# Mutations in an antibody Fv against a Parcubacteria nucleotidyl transferase domain protein

The starting design is an antibody Fv modelled against a largely helical face of a polymerase nucleotidyl transferase domain-containing protein from the Parcubacteria group, with VH supplying most of the interface. The structures and the effect of each mutation are inferred from computational predictions, not measured.

Target: MSEKEKTSQIIKETLIKNGADFVALFGSFARGNEKAGSDVDILVNFKKPISLFDHAGIEIDLENKTGRKVDLVTEKSLSKYMRPFIMNELVTLYEGR

Starting design: VH: QVQLQESGPGLVKPSETLSLTCTVSGFISSLEVFHWVRQAPGKGLEWLGVIDGYGVAFYNTPFTSRLTISVDTSKNQFSLKLSSVTAADTAVYYCARPNGGPLLHWGQGTLVTVSS VL: EIVLTQSPDFQSVTPKEKVTITCRASQSVDDVLHWYQQKPDQSPKLLIKHANQLQSGIPSRFSGSGSGTDFTLTINSLEAEDAATYYCQQSNTIQQTFGQGTKLEIK

A model of the two together, with the target as the first chain:
């Protein structure tokens, strides 16, 4: 299993355990051209609202498990001006809704 | 595997509106995007536009005055309307779904002929 | 608009030969260029994503290279089933574009 596949599996499993009903990658990691030290950009939706403290805690947990800086973006925080570009490059890891 | 299927009338008169529907056999989420691409007989592929599940669309520049793409998530459908058609709009019309940038899943295509 | 120009438009080839198709972009598309195969009366099929990444289920005789403005699709040992039209496509901008196509025919 490649390093990308291992990282993706960790992300998917962690977020599902925390109540996510949608998980996808975007940015350089999704495109497969990530560099050492590149952030992992994750788009997520949670079934129930989570607190800012829970959000930060999930980011830290993912960073510890993957060894990479994580940018965990919720669907609600997405700018309408960025949406078409981000949505086109998404690699969906989990769709549960 | 999610499947895509185009449907609509095969014949449209000049100056009228071409109207097509793409049915998705699976679930349309608000974060997925879907594309329309066409191909005139014997010609290359032409990108028309993209839409997400919220109905936010972006169109290829030459089509912005004539093209409308819409989505109905309750029916797992997205649609294309092209107004004021001419013979130049005769083509096979495809709907397609990306995965990480490239268009991975394509419908079978539907031929629309613009003729009197 | 980013224009993609393929070369050649048409090529007649012998089985087991190496085939090279090029795609030139009018401005840089980084590595966000993809290759598709289309057989008559069929939908396009993704072969190569992001310049050089082989799509799952595609034979290893297909490969891609390049970045910026100059890209190449290579078929290392052509098979009869590879007779088709090949398109490059960029998705580095919101307005996406396709090359005009390269038709491969078997001698």
């Amino acid at each position: 299993m490649s390093e990308k596949e291992k990282t993706s599996q960790i992300i998917k499993e962690t977020l599902i355990k925390n109540g996510a009903d949608f998980v996808a990658l975007f940015g350089s990691f999704a495109r497969g051209n990530e560099k050492a030290g590149s952030d992992v950009d994750i788009l997520v939706n949670f079934k129930k609202p989570i607190s800012l403290f829970d959000h930060a805690g999930i980011e830290i947990d993912l960073e510890n498990k993957t060894g990479r800086k994580v940018d965990l973006v919720t669907e609600k925080s997405l700018s309408k001006y960025m949406r078409p570009f981000i949505m086109n490059e998404l690699v969906t890891l989990y769709e549960g809704r | 595997q999610v499947q895509l299927q185009e449907s609509g009338p095969g014949l449209v008169k000049p100056s009228e509106t071409l109207s097509l529907t793409c049915t998705v056999s699976g679930f349309i989420s608000s974060l997925e995007v879907f594309h329309w691409v066409r191909q005139a007989p014997g010609k290359g592929l032409e990108w028309l536009g993209v839409i997400d599940g919220y109905g936010v669309a972006f169109y290829n520049t030459p089509f912005t005055s004539r093209l409308t793409i819409s989505v109905d998530t309750s029916k797992n459908q997205f649609s294309l309307k092209l107004s004021s058609v001419t013979a130049a709009d005769t083509a096979v019309y495809y709907c397609a779904r990306p995965n990480g940038g490239p268009l991975l899943h394509w419908g079978q295509g539907t031929l629309v002929t613009v003729s009197s | 608009e980013i224009v993609l120009t393929q070369s050649p438009d048409f090529q007649s080839v012998t089985p087991k030969e190496k085939v090279t198709i090029t795609c030139r972009a009018s401005q840089s598309v980084d590595d966000v260029l993809h290759w598709y195969q289309q057989k008559p009366d069929q939908s396009p099929k993704l072969l190569i994503k992001h310049a050089n990444q082989l799509q799952s289920g595609i034979p290893s005789r297909f490969s891609g290279s390049g970045s910026g403005t100059d890209f190449t699709l290579t078929i290392n040992s052509l098979e009869a089933e590879d007779a088709a039209t090949y398109y490059c496509q960029q998705s580095n901008t919101i307005q996406q574009t396709f090359g005009q196509g390269t038709k491969l025919e078997i001698k």

Numbering is sequential along each chain. Antibody residues carry a VH or VL prefix, and unprefixed residues belong to the target.

Several loops converge on the target's Asn88: VH His35, VH Gly101 and VL Gln96 hydrogen-bond to it, while VH Val33 rests against it and Met87. VH Leu31 lies against Phe22, Leu43, Glu75 and Met87, and VH Asp52 forms a salt bridge with Arg83. On the light-chain side, VL His50 and VL Gln53 meet Arg31, and VL Asp31 hydrogen-bonds to Asn33. This design is the first baseline, and each mutant is built on and compared with the baseline of the moment.

## VH Leu31Pro and VH Leu104Glu

VH Leu31Pro with VH Leu104Glu ranks about level with the baseline and is not kept. The CDR-H1 proline still touches Phe22, Glu75 and Met87 but no longer reaches Leu43, and neighbouring VH Ser30 loses its hydrogen bond to Glu75. VH position 104, in CDR-H3, has no lasting contact with either side chain.

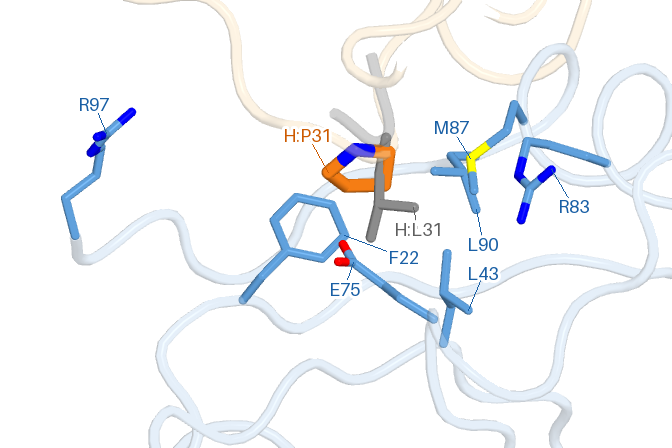
VH Leu31Pro near Phe22, Leu43, Glu75 and Met87, with the old side chain gray, the new one orange and target residues blue. Dashes in these pictures mark polar contacts in a single prediction; the discussion ignores those that don't recur across predictions.

## VH Pro98Gln

The VH Pro98Gln mutant ranks worse. This CDR-H3 proline only grazes Asn88, so its value may lie in restraining the loop's backbone. The mutant cannot be placed reliably on the target, which leaves that an inference.

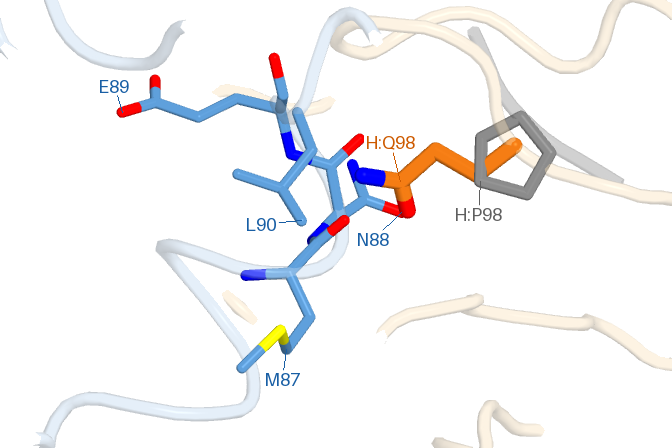
VH Pro98Gln laid onto the baseline pose, beside Met87, Asn88, Glu89 and Leu90.

## VH Gly101Lys

VH Gly101Lys is predicted to destabilize the complex. The glycine hydrogen-bonds to Asn88 through its backbone, bringing CDR-H3 close to the target. Lysine gives no dependable pose, and its long side chain may not fit so close an approach.

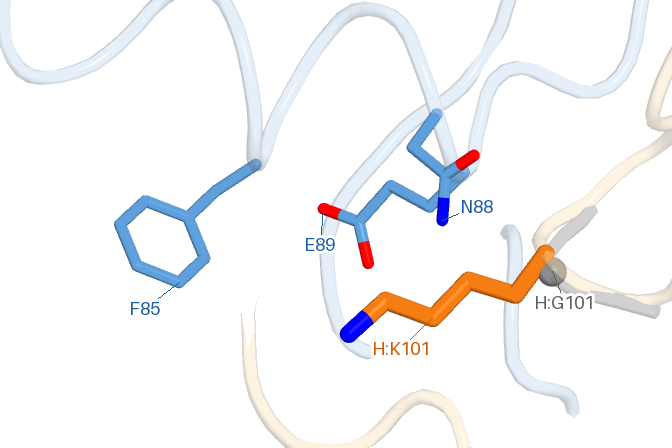
VH Gly101Lys with Phe85, Asn88 and Glu89.

## VH Gly101Glu

With VH Gly101Glu the design also ranks worse, and its placement is again uncertain. Since both charges fare poorly, the likelier problem is bulk near Asn88 or the loss of a backbone conformation that glycine allows. The baseline keeps glycine.

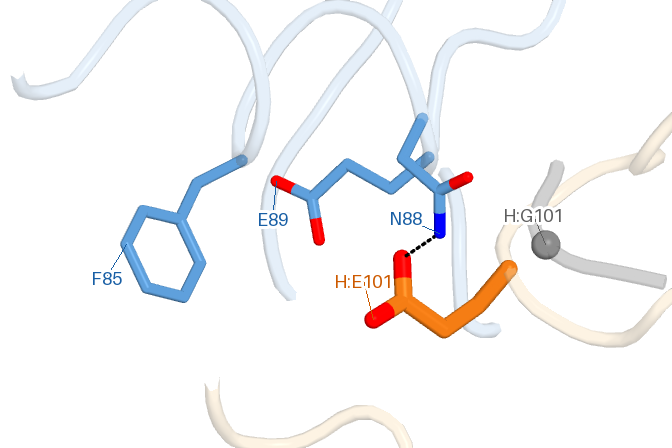
VH Gly101Glu with Phe85, Asn88 and Glu89.

## VH Phe27Trp and VH Ser30Leu

Combining VH Phe27Trp and VH Ser30Leu in CDR-H1 leaves the ranking essentially unchanged, and neither is retained. Tryptophan lies against Glu95 and Arg97 just as phenylalanine does. Leucine gives up serine's hydrogen bond to Glu75, suggesting that this bond contributes little.

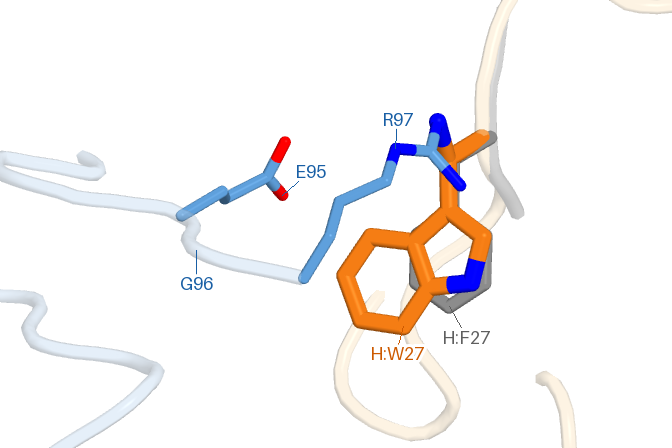
VH Phe27Trp beside Glu95, Gly96 and Arg97.

## VH Leu31Thr

VH Leu31Thr ranks far better and becomes the baseline. The smaller, β-branched side chain keeps Phe22, Glu75 and Met87 and trades Leu43 for Leu90. Elsewhere, VL Asp31 gains a salt bridge with Arg31, and VH Glu32 no longer sits near the like-charged Glu95. Hydrogen bonds from VH Tyr54 to Glu75 and from VL Gln96 to Asn88 disappear.

Proline also gives up Leu43 without any gain, so shortening alone is an unlikely explanation. Threonine may let the whole Fv settle with its charges better paired.

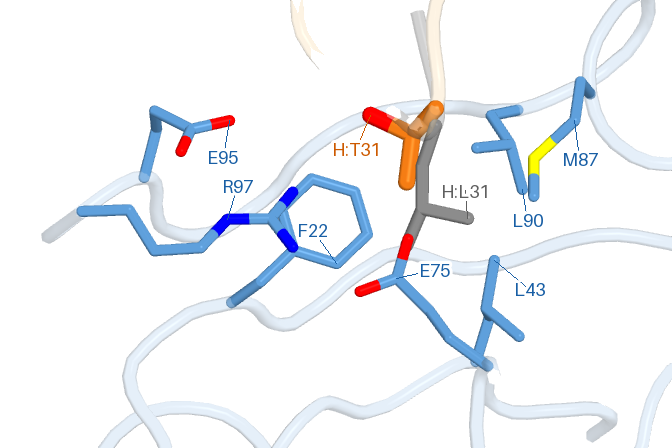
VH Leu31Thr among Phe22, Leu43, Glu75, Met87 and Leu90.

## VH His35Tyr

VH His35Tyr is predicted to diminish binding sharply. The CDR-H1 histidine hydrogen-bonds to Asn88, whereas the mutant has no trustworthy pose. Tyrosine is probably too long to put its polar group where the imidazole nitrogen sits.

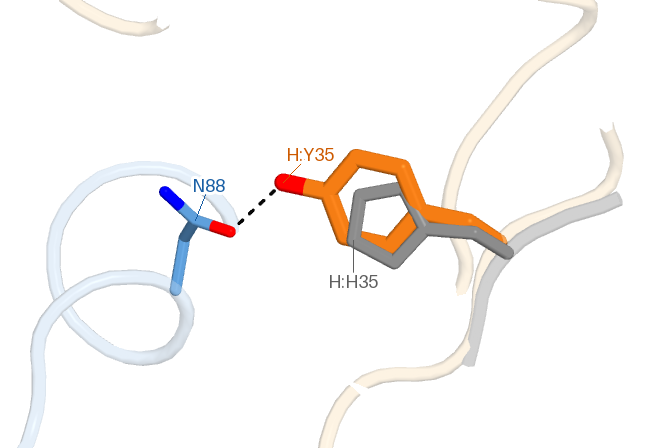
VH His35Tyr next to Asn88.

## VH Pro98Gln on the VH Thr31 background

On this baseline, VH Pro98Gln ranks far worse. The proline now packs against Asn88, and the glutamine mutant again cannot be positioned with confidence. Removing the ring plausibly costs both that contact and the loop's shape.

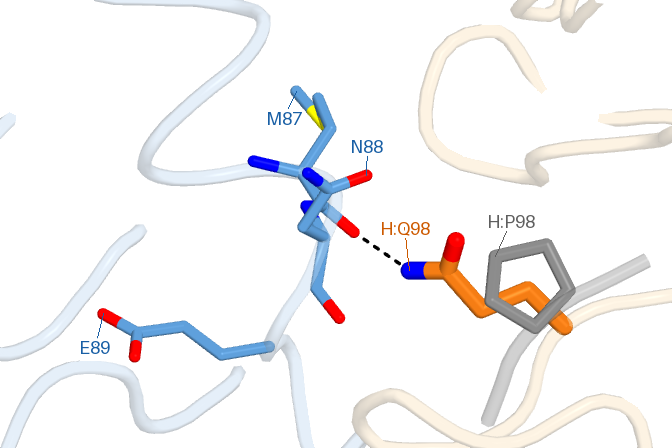
VH Pro98Gln with Met87, Asn88 and Glu89.

## VH Val33Thr

The VH Val33Thr mutation is predicted to destabilize the complex. Threonine has nearly valine's shape and keeps the CDR-H1 contacts with Met87 and Asn88, although VH Phe58 comes away from Pro84. A hydroxyl in place of a methyl may be poorly suited to the nonpolar surface beside Met87.

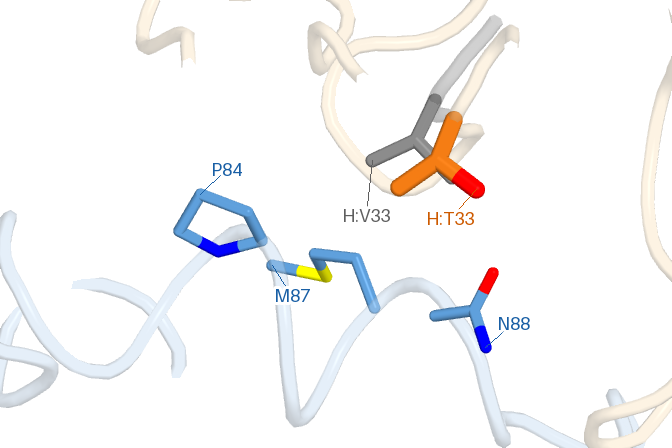
VH Val33Thr against Pro84, Met87 and Asn88.

## VH Ser30Asn

VH Ser30Asn makes no appreciable difference to the ranking, so serine stays. Serine hydrogen-bonds to Glu75 and, through its backbone, to Arg83. Asparagine holds neither, and VH Thr31 also loses Leu90, so these contacts appear dispensable.

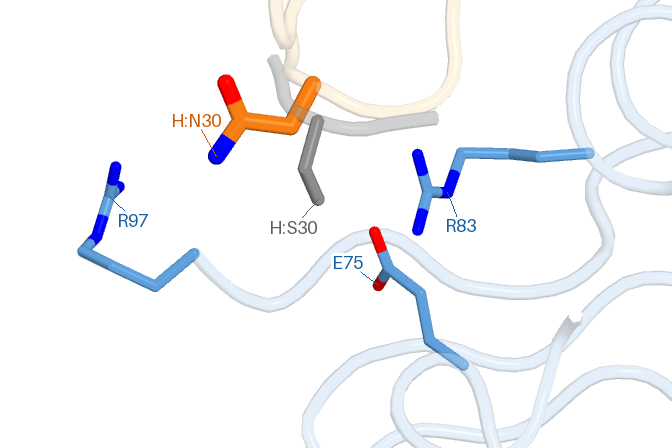
VH Ser30Asn near Glu75, Arg83 and Arg97.

## VH His35Gln and VL His50Glu

Together, VH His35Gln and VL His50Glu rank far worse. The pair replaces both a hydrogen-bond partner of Asn88 and the CDR-L2 ring that lies against Arg31, and no reliable pose emerges. The tyrosine result casts suspicion on VH position 35, but the two effects cannot be separated.

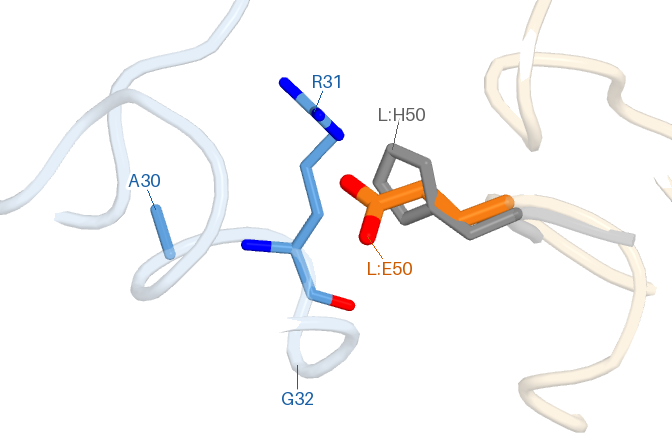
VL His50Glu laid onto the baseline pose, beside Ala30, Arg31 and Gly32.

## VH Gly100Asn

VH Gly100Asn is predicted to boost binding and is carried forward. Glycine's main-chain hydrogen bond with Leu90 gives way to a bond from asparagine to the Glu89 backbone, plus packing against Val91. VL His50 gains a hydrogen bond to the Arg31 backbone, while VH Thr31 loses Glu75 and Leu90 and VH Phe58 loses Pro84. This CDR-H3 position seems to have room for a short amide that can engage the target's main chain.

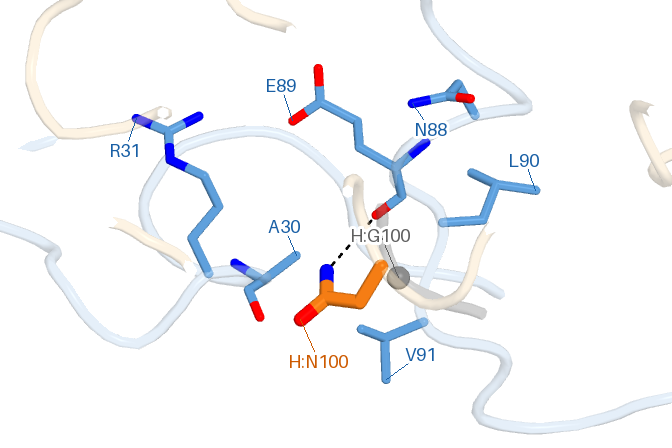
VH Gly100Asn with Asn88, Glu89, Leu90 and Val91.

## VL Ser91Thr

The ranking holds steady with VL Ser91Thr, which is not adopted. Either side chain in CDR-L3 only brushes Phe85 and Asn88, so the added methyl finds little to do. VH Val33 loses a contact with Pro84 at no evident cost.

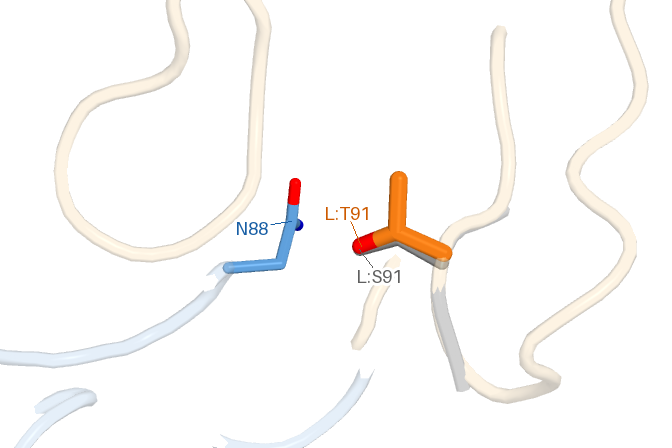
VL Ser91Thr near Asn88.

## VH Val33Thr and VL Asp31Tyr

Pairing VH Val33Thr with VL Asp31Tyr is predicted to diminish binding. Threonine gains a hydrogen bond to Asn88 but loses Pro84. In CDR-L1, tyrosine still touches Asn33 but forfeits the hydrogen bond to it and the salt bridge with Arg31, and VL His50 loses its bond to the Arg31 backbone. Because VH Val33Thr alone ranks worse on an earlier baseline, the tyrosine's share is unclear.

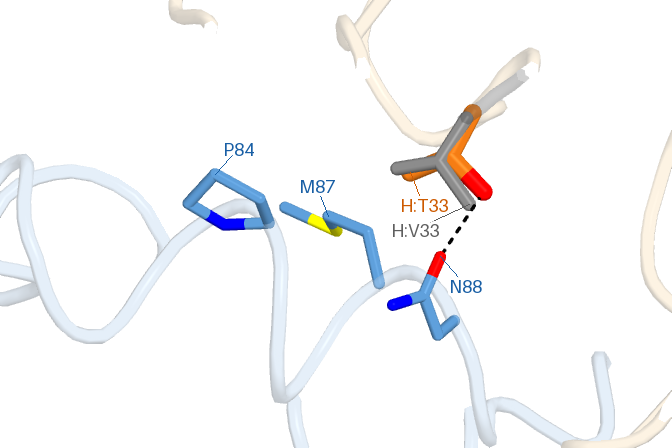
VH Val33Thr beside Pro84, Met87 and Asn88.

## VH Tyr54Leu and VH Phe58Ser

VH Tyr54Leu and VH Phe58Ser, both in CDR-H2, are together predicted to stabilize the complex, and they enter the baseline. Leucine lies along Arg83 as tyrosine does. The phenylalanine has no persistent contact by this stage, whereas serine lightly touches Tyr81 and Pro84, and VL Ile94 gains packing against Tyr81. Smaller side chains may allow a closer approach, though neither mutation can be credited alone.

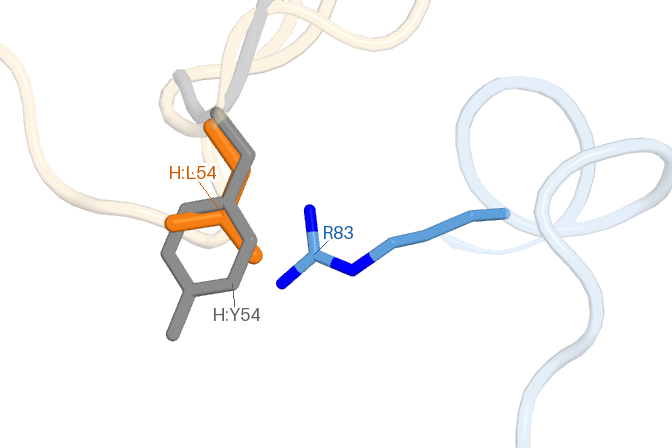
VH Tyr54Leu against Arg83.

## VH Leu54Tyr and VL Asp31Trp

The mutant carrying VH Leu54Tyr and VL Asp31Trp ranks worse. The restored tyrosine still meets Arg83. Tryptophan spreads over Asn33 and Lys35 but loses aspartate's salt bridge to Arg31 and hydrogen bond to Asn33, while VH Asn100 gains a bond to the Ala30 backbone. The lost charge pair is a plausible cause, although the bulkier tyrosine may contribute.

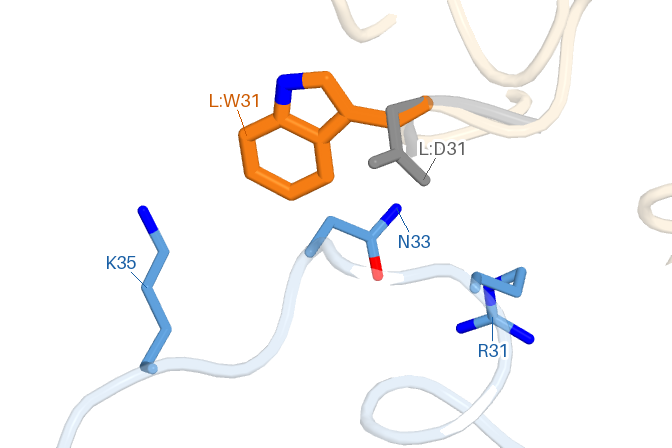
VL Asp31Trp with Arg31, Asn33 and Lys35.

## VH Asp52Leu

VH Asp52Leu is predicted to destabilize the complex severely. The CDR-H2 aspartate both packs against Arg83 and pairs with its charge. Leucine is similarly branched but nonpolar, which points to the missing salt bridge, though the mutant's pose is too uncertain to confirm this.

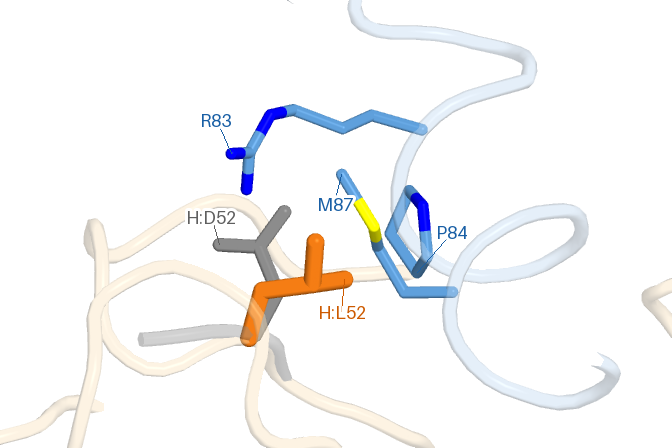
VH Asp52Leu laid onto the baseline pose, beside Arg83, Pro84 and Met87.

## The design with VH Leu31Thr, Tyr54Leu, Phe58Ser and Gly100Asn

The best design overall carries these four VH mutations with VL unchanged, and it ranks far better than the start. Its interface is predicted with confidence.

Final design: VH: QVQLQESGPGLVKPSETLSLTCTVSGFISSTEVFHWVRQAPGKGLEWLGVIDGLGVASYNTPFTSRLTISVDTSKNQFSLKLSSVTAADTAVYYCARPNNGPLLHWGQGTLVTVSS VL: EIVLTQSPDFQSVTPKEKVTITCRASQSVDDVLHWYQQKPDQSPKLLIKHANQLQSGIPSRFSGSGSGTDFTLTINSLEAEDAATYYCQQSNTIQQTFGQGTKLEIK

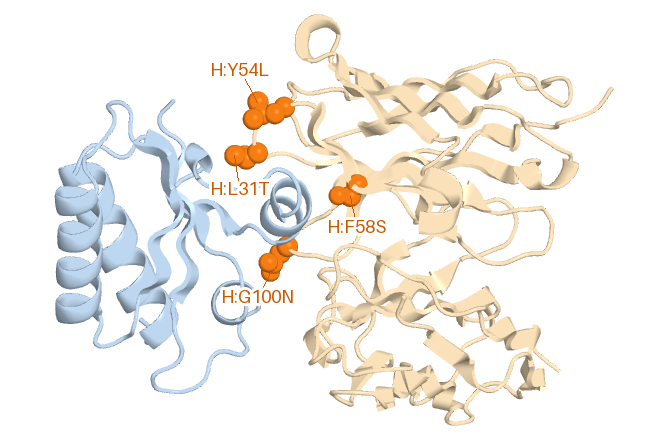
The whole final complex, with the target pale blue, the Fv pale orange and side chains that differ from the start as orange spheres.

## What this target wants from a binder

The predictions favor a close fit around Asn88, built from a hydrogen-bonding histidine at VH 35, proline at VH 98, glycine at VH 101 and a nonpolar valine at VH 33 that also covers Met87. They also favor acidic partners for two target arginines: VH Asp52 for Arg83 and, less certainly, VL Asp31 for Arg31.

Around that core, compact side chains are preferred. Threonine at VH 31, against Phe22 and Met87, gives the largest predicted gain, and asparagine at VH 100 reaches the Glu89 backbone and Val91. Leucine at VH 54 and serine at VH 58 are favored as a pair. VH positions 27, 30 and 104 and VL position 91 appear indifferent to the changes tried.

The predictions argue against long charged side chains at VH 101, a hydroxyl at VH 33, and replacing VH His35 or VH Pro98. They also disfavor the mutants that trade either arginine's acidic partner for a hydrophobic or aromatic residue.